# Substitutions in a nanobody designed against a YlxR domain-containing protein

The target was a YlxR domain-containing protein from Campylobacterales, and the sequence used may represent a single domain of it.

Target sequence: MHKKTSNPTRMCINCKKRDFQKNLLRFQCSDKNVVQYSHNNGRSFYLCPECIKADHKKLLKTLSRQCKREIKLTDLEKIVYG

The binder was a nanobody (VHH) of 122 residues, numbered here sequentially and not by an antibody scheme.

Starting sequence: EVQLQASGGGFVQPGGSLRLSCAASGATSDALYPGWFRQAPGKEREFVSAISGASKPVHYYADSVKGRFTISRDNSKNTVYLQMNSLRAEDTATYYCAWNLFIGNGRMKTYWGQGTQVTVSS

A model of the two together, with the target as the first chain:
């Protein structure tokens, strides 16, 4: 069985660009809310820092589809600031 | 490591203006979403405004401050400003700046300043 590479790549679900996993932000859906990834959950997704910093109209639609709930700007503020 | 210094608060009459500054120092580069929150005594902390770290920044405001407050940043000084105009008594609060950084391994971390007091009263 082959070992995985030490430098995996992943895709930002918003812009679809690929980057090394270490350069992407990692999140998960927890009870339909977007939260930072924790190690005890295997369902995660990635966003590049540029998508987090850009105009959020597209990002909110992407997150809403991902977590199957309307994600509003106020939800995003909680995600970013905790 | 990141340290935030918020300043510019004070006492002002209704209708007046104040400009808050939040300067970041330490091992920081570019924040994802520096912003401002406020907390009045006996109330929960609430969001006020944020500005994205993008080269073409996006500006965000709570509905209660839209049209009266303006957020801006000076990347050369690692500083974010909040221009507060047409101040009202309900704007009285301690204002806290927040600085969030990508810290690698999929994570971001938010740092908070100590706060600066804004008091709006006759």
């Amino acid at each position: 069985m082959h070992k995985k590479t030490s430098n995996p790549t992943r895709m930002c679900i918003n812009c679809k660009k690929r980057d090394f996993q270490k350069n992407l932000l990692r999140f998960q859906c927890s009870d339909k809310n977007v939260v930072q990834y924790s190690h005890n959950n295997g369902r995660s997704f990635y966003l590049c820092p540029e998508c987090i910093k850009a105009d959020h109209k597209k990002l909110l639609k992407t997150l809403s589809r991902q977590c199957k709930r309307e994600i509003k700007l106020t939800d995003l503020e909680k995600i970013v600031y905790g | 490591e990141v340290q935030l210094q918020a300043s510019g608060g004070g006492f002002v009459q209704p209708g007046g203006s104040l400009r808050l500054s939040c300067a970041a120092s330490g091992a920081t580069s570019d924040a994802l979403y520096p912003g401002w929150f406020r907390q009045a005594p006996g109330k929960e902390r609430e969001f006020v405004s944020a500005i994205s770290g993008a080269s073409k920044p996006v500006h965000y405001y709570a509905d209660s401050v839209k049209g009266r407050f303006t957020i801006s940043r000076d990347n050369s000084k690692n500083t974010v400003y909040l221009q507060m105009n047409s101040l009202r008594a309900e704007d009285t609060a301690t204002y806290y700046c927040a600085w969030n950084l990508f810290i690698g391994n999929g994570r971001m971390k938010t740092y908070w300043g100590q706060g600066t007091q804004v008091t709006v009263s006759s």

The site on the target was largely helical. It included P49, I52, K53 and H56, a C-terminal stretch from L73 to Y81, and a partly strand-forming region comprising Q21 to F27 and Q36. All structures and binding outcomes described here were computed, and none was measured.

In the starting model, binder L32 and Y33 lay against the target between P49 and H56, with CDR2 alongside. CDR3 reached toward target L25 and F27, while framework residues met target H56, L73, E77 and Y81. In each round, a script made substitutions in the parent, meaning the best design so far, and the variant was compared with that parent.

## Round 1: G53->A

The CDR2 substitution G53->A was predicted to be beneficial, and the variant became the parent. Alanine, like glycine, only grazed target K53, so its own contacts did not explain the gain. Elsewhere, binder Y33, V58 and N100 gained packing on target K53, A54 and V80 respectively, while binder M108 left target V80. Alanine allows less backbone freedom than glycine and may have steadied the loop.

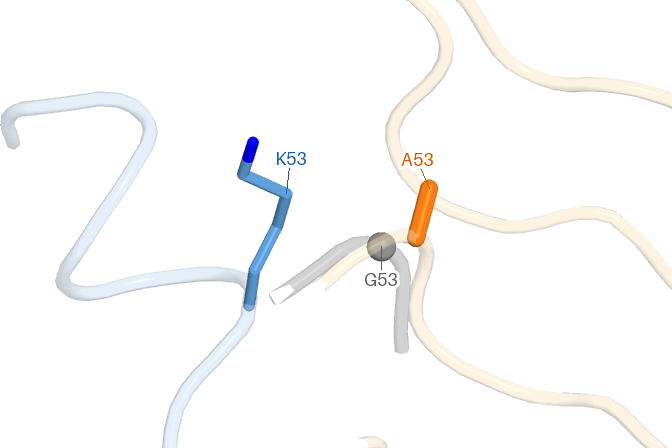
G53->A beside target K53, with the old side chain in gray, the new one in orange and the target in blue. Here and below, any dashes link polar atoms that lie close in one sampled model; the text goes by what most predictions agree on, which may be fewer bonds.

## Round 2: A50->T + V58->P + L101->I

With A50->T + V58->P + L101->I, the design was more likely to bind, by the model, and all three substitutions were carried forward. In CDR2, threonine kept alanine's packing on target Y81 and added a hydrogen bond to it. Binder position 58 exchanged target A54 for target H56, whereas CDR3 position 101 had no stable contact before or after. The added hydroxyl plausibly suited the target tyrosine, but no single substitution could be credited.

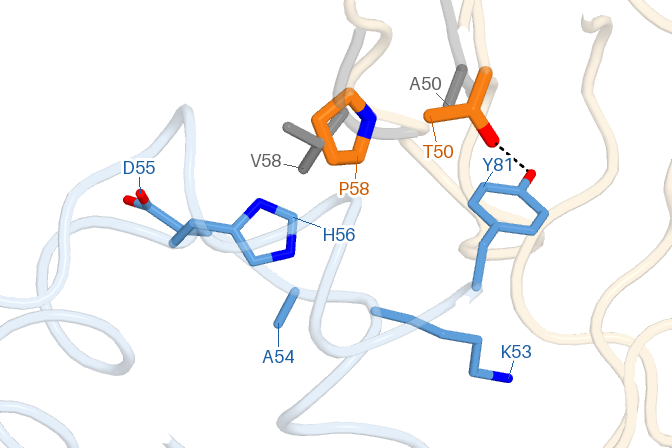
V58->P + A50->T with target K53, A54, D55, H56 and Y81.

## Round 3: L32->N

L32->N, in CDR1, was far inferior by the score and was discarded. Leucine had rested on target P49 and K53, whereas asparagine made only marginal contact with the lysine. Binder Y60 also lost its hydrogen bond to target H56. A proline ring and the methylene chain of a lysine offer a nonpolar surface, for which a polar amide was probably a poor partner.

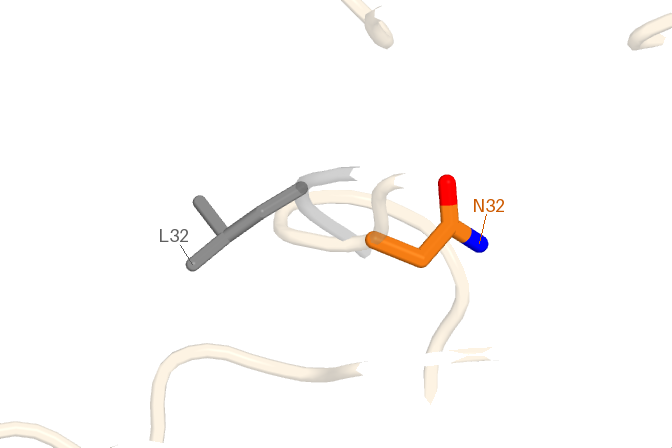
L32->N, with the parent binder superimposed on the new pose.

## Round 4: Y33->L + A53->L + F102->R

Y33->L + A53->L + F102->R was predicted to be strongly deleterious, leaving the parent unchanged. Binder Y33 had packed against target I52, K53 and V80, with hydrogen bonds to target H56 and the I52 backbone. Leucine retained only the V80 packing and a bond from its own backbone to target Y81. In CDR3, arginine kept phenylalanine's contacts with target L25 and P49 but lost N23 and L24, while binder position 53 remained peripheral. The loss of either aromatic ring could have contributed.

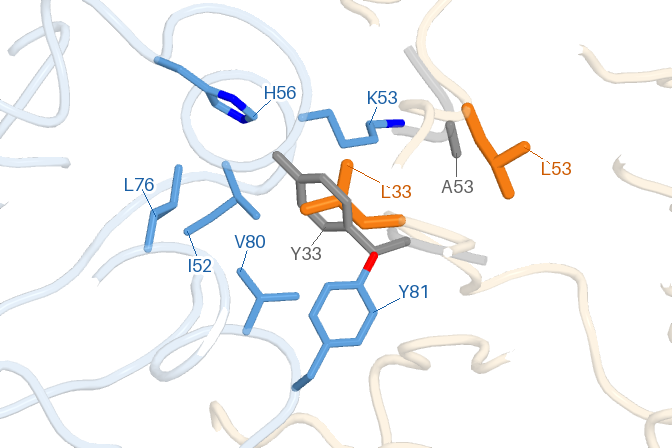
Y33->L + A53->L with target I52, K53, H56, L76, V80 and Y81.

## Round 5: Y33->A

By the model, Y33->A alone made the design far less likely to bind, and it was not kept. Of the tyrosine's interactions, only the main-chain hydrogen bond to target Y81 survived. Binder P58 lost its packing on target H56, and binder Y60 lost both its bond to that histidine and its contact with target L76. The large side chain thus appeared to support neighbouring contacts as well as its own.

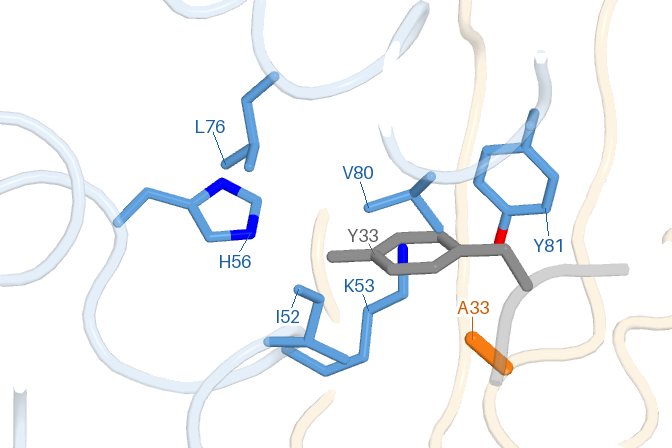
Y33->A among target I52, K53, H56, L76, V80 and Y81.

## Round 6: T110->Y

The CDR3 variant T110->Y scored as greatly inferior to the parent and was set aside. Threonine had packed on target Y81, and tyrosine added both packing on target V80 and a hydrogen bond to its backbone. However, binder N100 lost its packing on both residues, and binder Y60 came away from target L76. The bulkier ring may have made its contacts at the expense of a better existing arrangement.

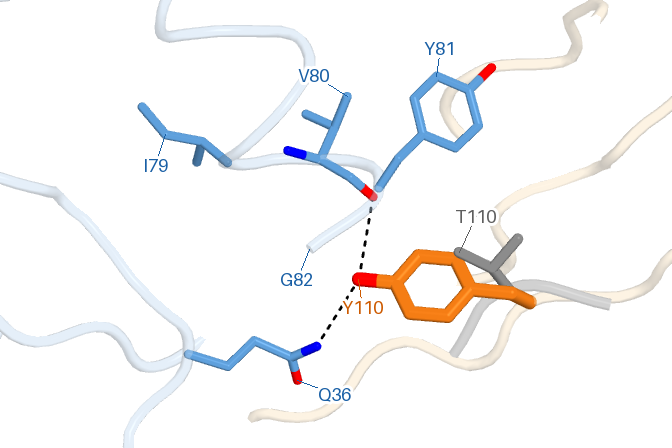
T110->Y with target Q36 and I79 to G82.

## Round 7: Y33->I + A53->Q + A98->M

A strongly deleterious effect was predicted for Y33->I + A53->Q + A98->M, so the parent was retained. The variant could not be placed reliably on the target, and its new contacts were unknown. In the parent, binder Y33 had bridged target I52 and V80, and the small CDR3 residue A98 had sat against target Y81. Removing the ring and crowding Y81 were both possible causes.

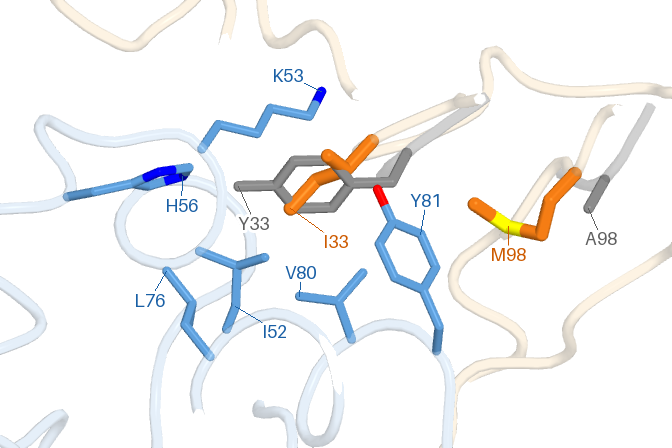
Y33->I + A98->M with target I52, K53, H56, L76, V80 and Y81.

## Round 8: L32->H + P58->E + R107->H

The design bearing L32->H + P58->E + R107->H was much less likely to bind, by the model, and was dropped. It too gave no trustworthy pose. Binder L32 had covered target P49 and K53, binder P58 had leaned on target H56, and binder R107 had only brushed target L25 and Q36. Replacing two nonpolar contacts with polar side chains may have been costly, although the effects could not be separated.

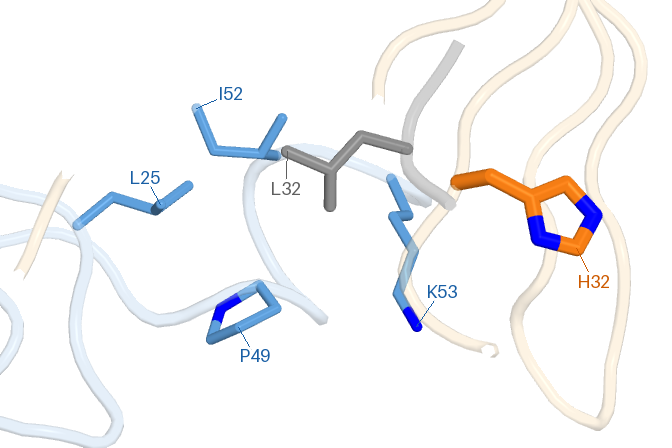
L32->H with target L25, P49, I52 and K53.

## Round 9: L32->F + P34->R + N100->R

L32->F + P34->R + N100->R was far inferior by the score and was not adopted. Phenylalanine extended leucine's contacts to target L25 and I52, while binder R34 lost proline's faint contact with target Y81. At binder position 100, arginine bonded to the target backbone at I79, where asparagine had used V80. Target Y81 also lost its hydrogen bonds with binder Y33 and T50 and its packing with binder F37, despite gaining other contacts. The arginines may therefore have disturbed the seating of this tyrosine.

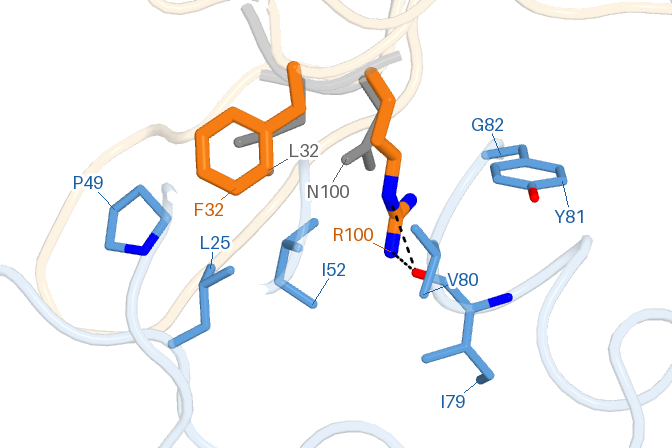
L32->F + N100->R with target L25, P49, I52 and I79 to G82.

## Round 10: L32->Y

On its own, L32->Y was predicted to be highly deleterious, and the parent stood. Tyrosine kept the contacts with target P49 and K53 and added I52. Meanwhile, binder A54, Y60 and F102 lost packing on target K53, L76 and P49 respectively. Taken with the asparagine result, this suggested that the position suited a nonpolar side chain small enough to leave its neighbours in place.

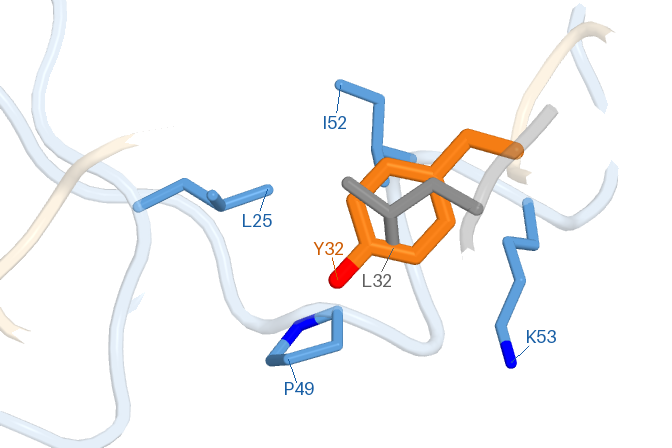
L32->Y beside target L25, P49, I52 and K53.

## Round 11: Y33->T

Y33->T left the nanobody far less likely to bind, by the model, and was rejected. Threonine still touched target I52 and added a side-chain hydrogen bond to target Y81, but it no longer reached target K53, H56 or V80. Binder T50 and P58 also lost packing, and the hydrogen bonds of binder Y60 were rearranged. A hydroxyl on a short side chain apparently could not replace the ring.

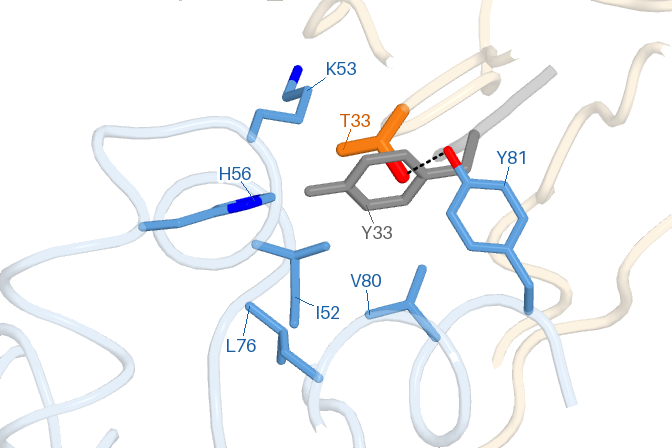
Y33->T with target I52, K53, H56, L76, V80 and Y81.

## Round 12: Y33->F

Y33->F was predicted to be neutral, and the parent kept its tyrosine. Phenylalanine gave up the hydrogen bonds to target H56 and the I52 backbone, yet packed against target I52, H56 and V80 and preserved the main-chain bond to target Y81. Set against alanine and threonine, this result implied that the aromatic ring supplied most of the position's value and that the hydroxyl was dispensable.

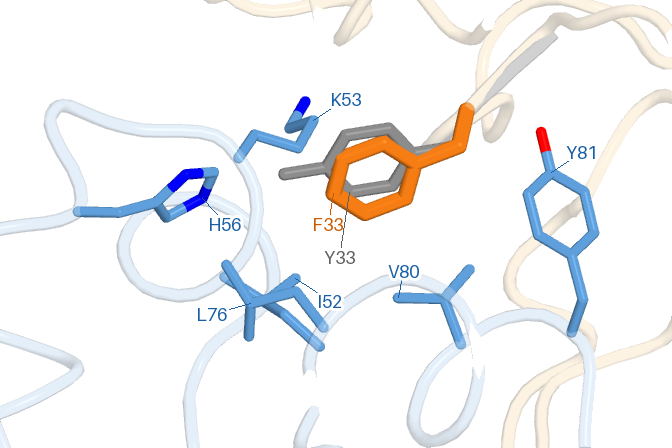
Y33->F among target I52, K53, H56, L76, V80 and Y81.

## Round 13: T50->V + P58->F + F102->K

By the score, T50->V + P58->F + F102->K was much inferior, and it went no further. Valine, lacking a hydroxyl, lost the hydrogen bond to target Y81 and scarcely touched it. Binder F58 spread over target K53, A54 and H56, while binder Y60 lost its hold on that histidine. Binder K102 bonded to the backbone of target K22 but, like arginine earlier, gave up target N23 and L24. Any of these changes might have contributed.

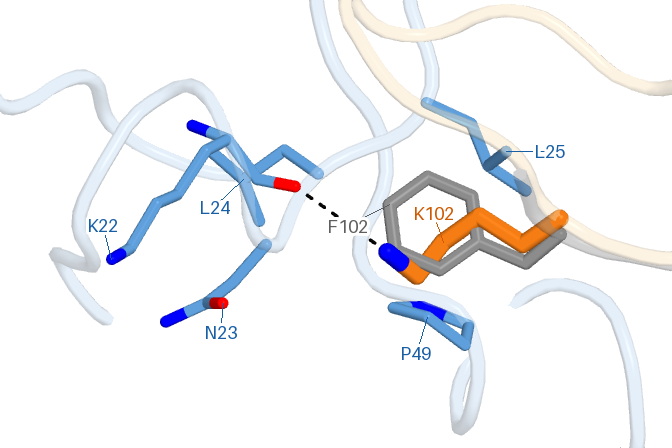
F102->K with target K22 to L25 and P49.

## Round 14: G106->W

With G106->W in CDR3, the design was about as likely to bind as the parent, by the model, and glycine was retained. Tryptophan preserved the backbone-to-backbone hydrogen bonds with target L24 and R26, added one with target K22, and packed on target Q21, R26 and Y37. The contacts did not explain why this brought no gain, although the backbone pairing common to both residues may have mattered most.

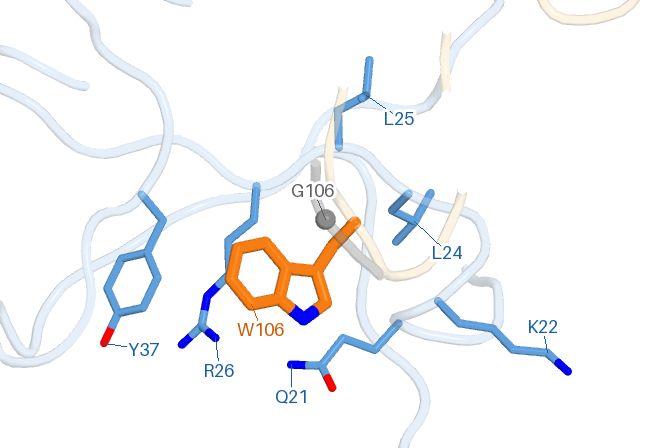
G106->W with target Q21, K22, L24, L25, R26 and Y37.

## Round 15: P34->S

The CDR1 substitution P34->S was superior by the score and entered the parent. Proline had only skimmed target Y81, whereas serine formed a hydrogen bond to it through its own backbone, and the corresponding bond from binder Y33 disappeared. Proline restricts the main chain and lacks an amide hydrogen, so its removal may have allowed a better-placed bond.

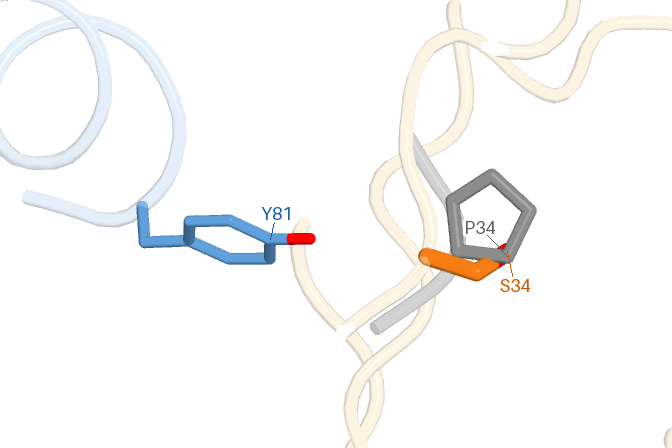
P34->S beside target Y81.

## Round 16: S52->G + M108->W + T110->Q

S52->G + M108->W + T110->Q was predicted to be strongly deleterious and was not carried forward. In CDR2, glycine lost serine's packing on target K53 and its hydrogen bond to that residue's backbone. In CDR3, tryptophan kept methionine's contacts with target L25, F27 and Q36 but lost V80, and glutamine held only a glancing contact with target Y81. Each substitution removed an interaction, so the decline may have been cumulative.

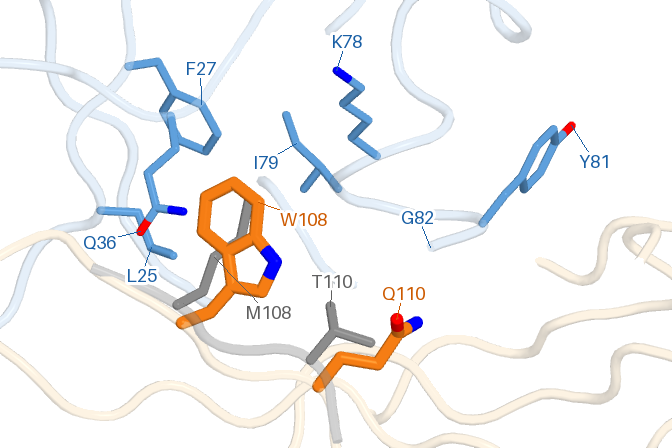
M108->W + T110->Q with target L25, F27, Q36, K78, I79, Y81 and G82.

## The final design: P34->S + A50->T + G53->A + V58->P + L101->I

The best design was the product of round 15. It was far superior to the starting nanobody by the score, and its interface was predicted with confidence.

Final sequence: EVQLQASGGGFVQPGGSLRLSCAASGATSDALYSGWFRQAPGKEREFVSTISAASKPPHYYADSVKGRFTISRDNSKNTVYLQMNSLRAEDTATYYCAWNIFIGNGRMKTYWGQGTQVTVSS

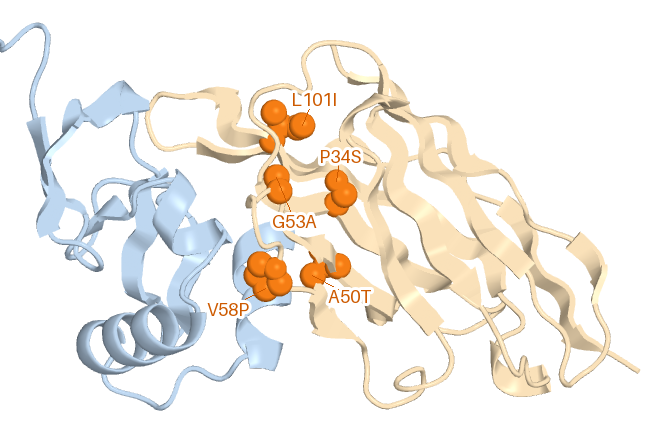
The final complex, with the target in pale blue, the binder in pale orange and the side chains that differ from the start as orange spheres.

## What the predictions favored

The predictions favored an aromatic ring, tyrosine or phenylalanine, at binder position 33, spanning target I52, H56 and V80. Beside it, they favored leucine at position 32, against target P49 and K53. Short side chains at 33, and either a polar amide or a bulky tyrosine at 32, were strongly disfavored.

Target Y81 appeared to need a closely fitted pocket, formed by binder F37 and the compact residues S34, G35, T50, A98, N100 and T110. Serine was preferred to proline at binder position 34, and every variant that put a large side chain at 34, 98, 100 or 110 fared much worse, although only T110->Y was tested alone.

In CDR2, alanine was preferred to glycine at position 53. The best model also placed the small, polar binder S52 on target K53, binder P58 and Y60 on target H56, and the hydrophobic binder F102 and M108 around target L25, though none of these five was tested in isolation. Binder position 106 paired through its backbone and tolerated either glycine or tryptophan. Overall, the predictions favored preserving this close fit and avoiding added bulk that gained contacts by displacing those of neighbouring residues.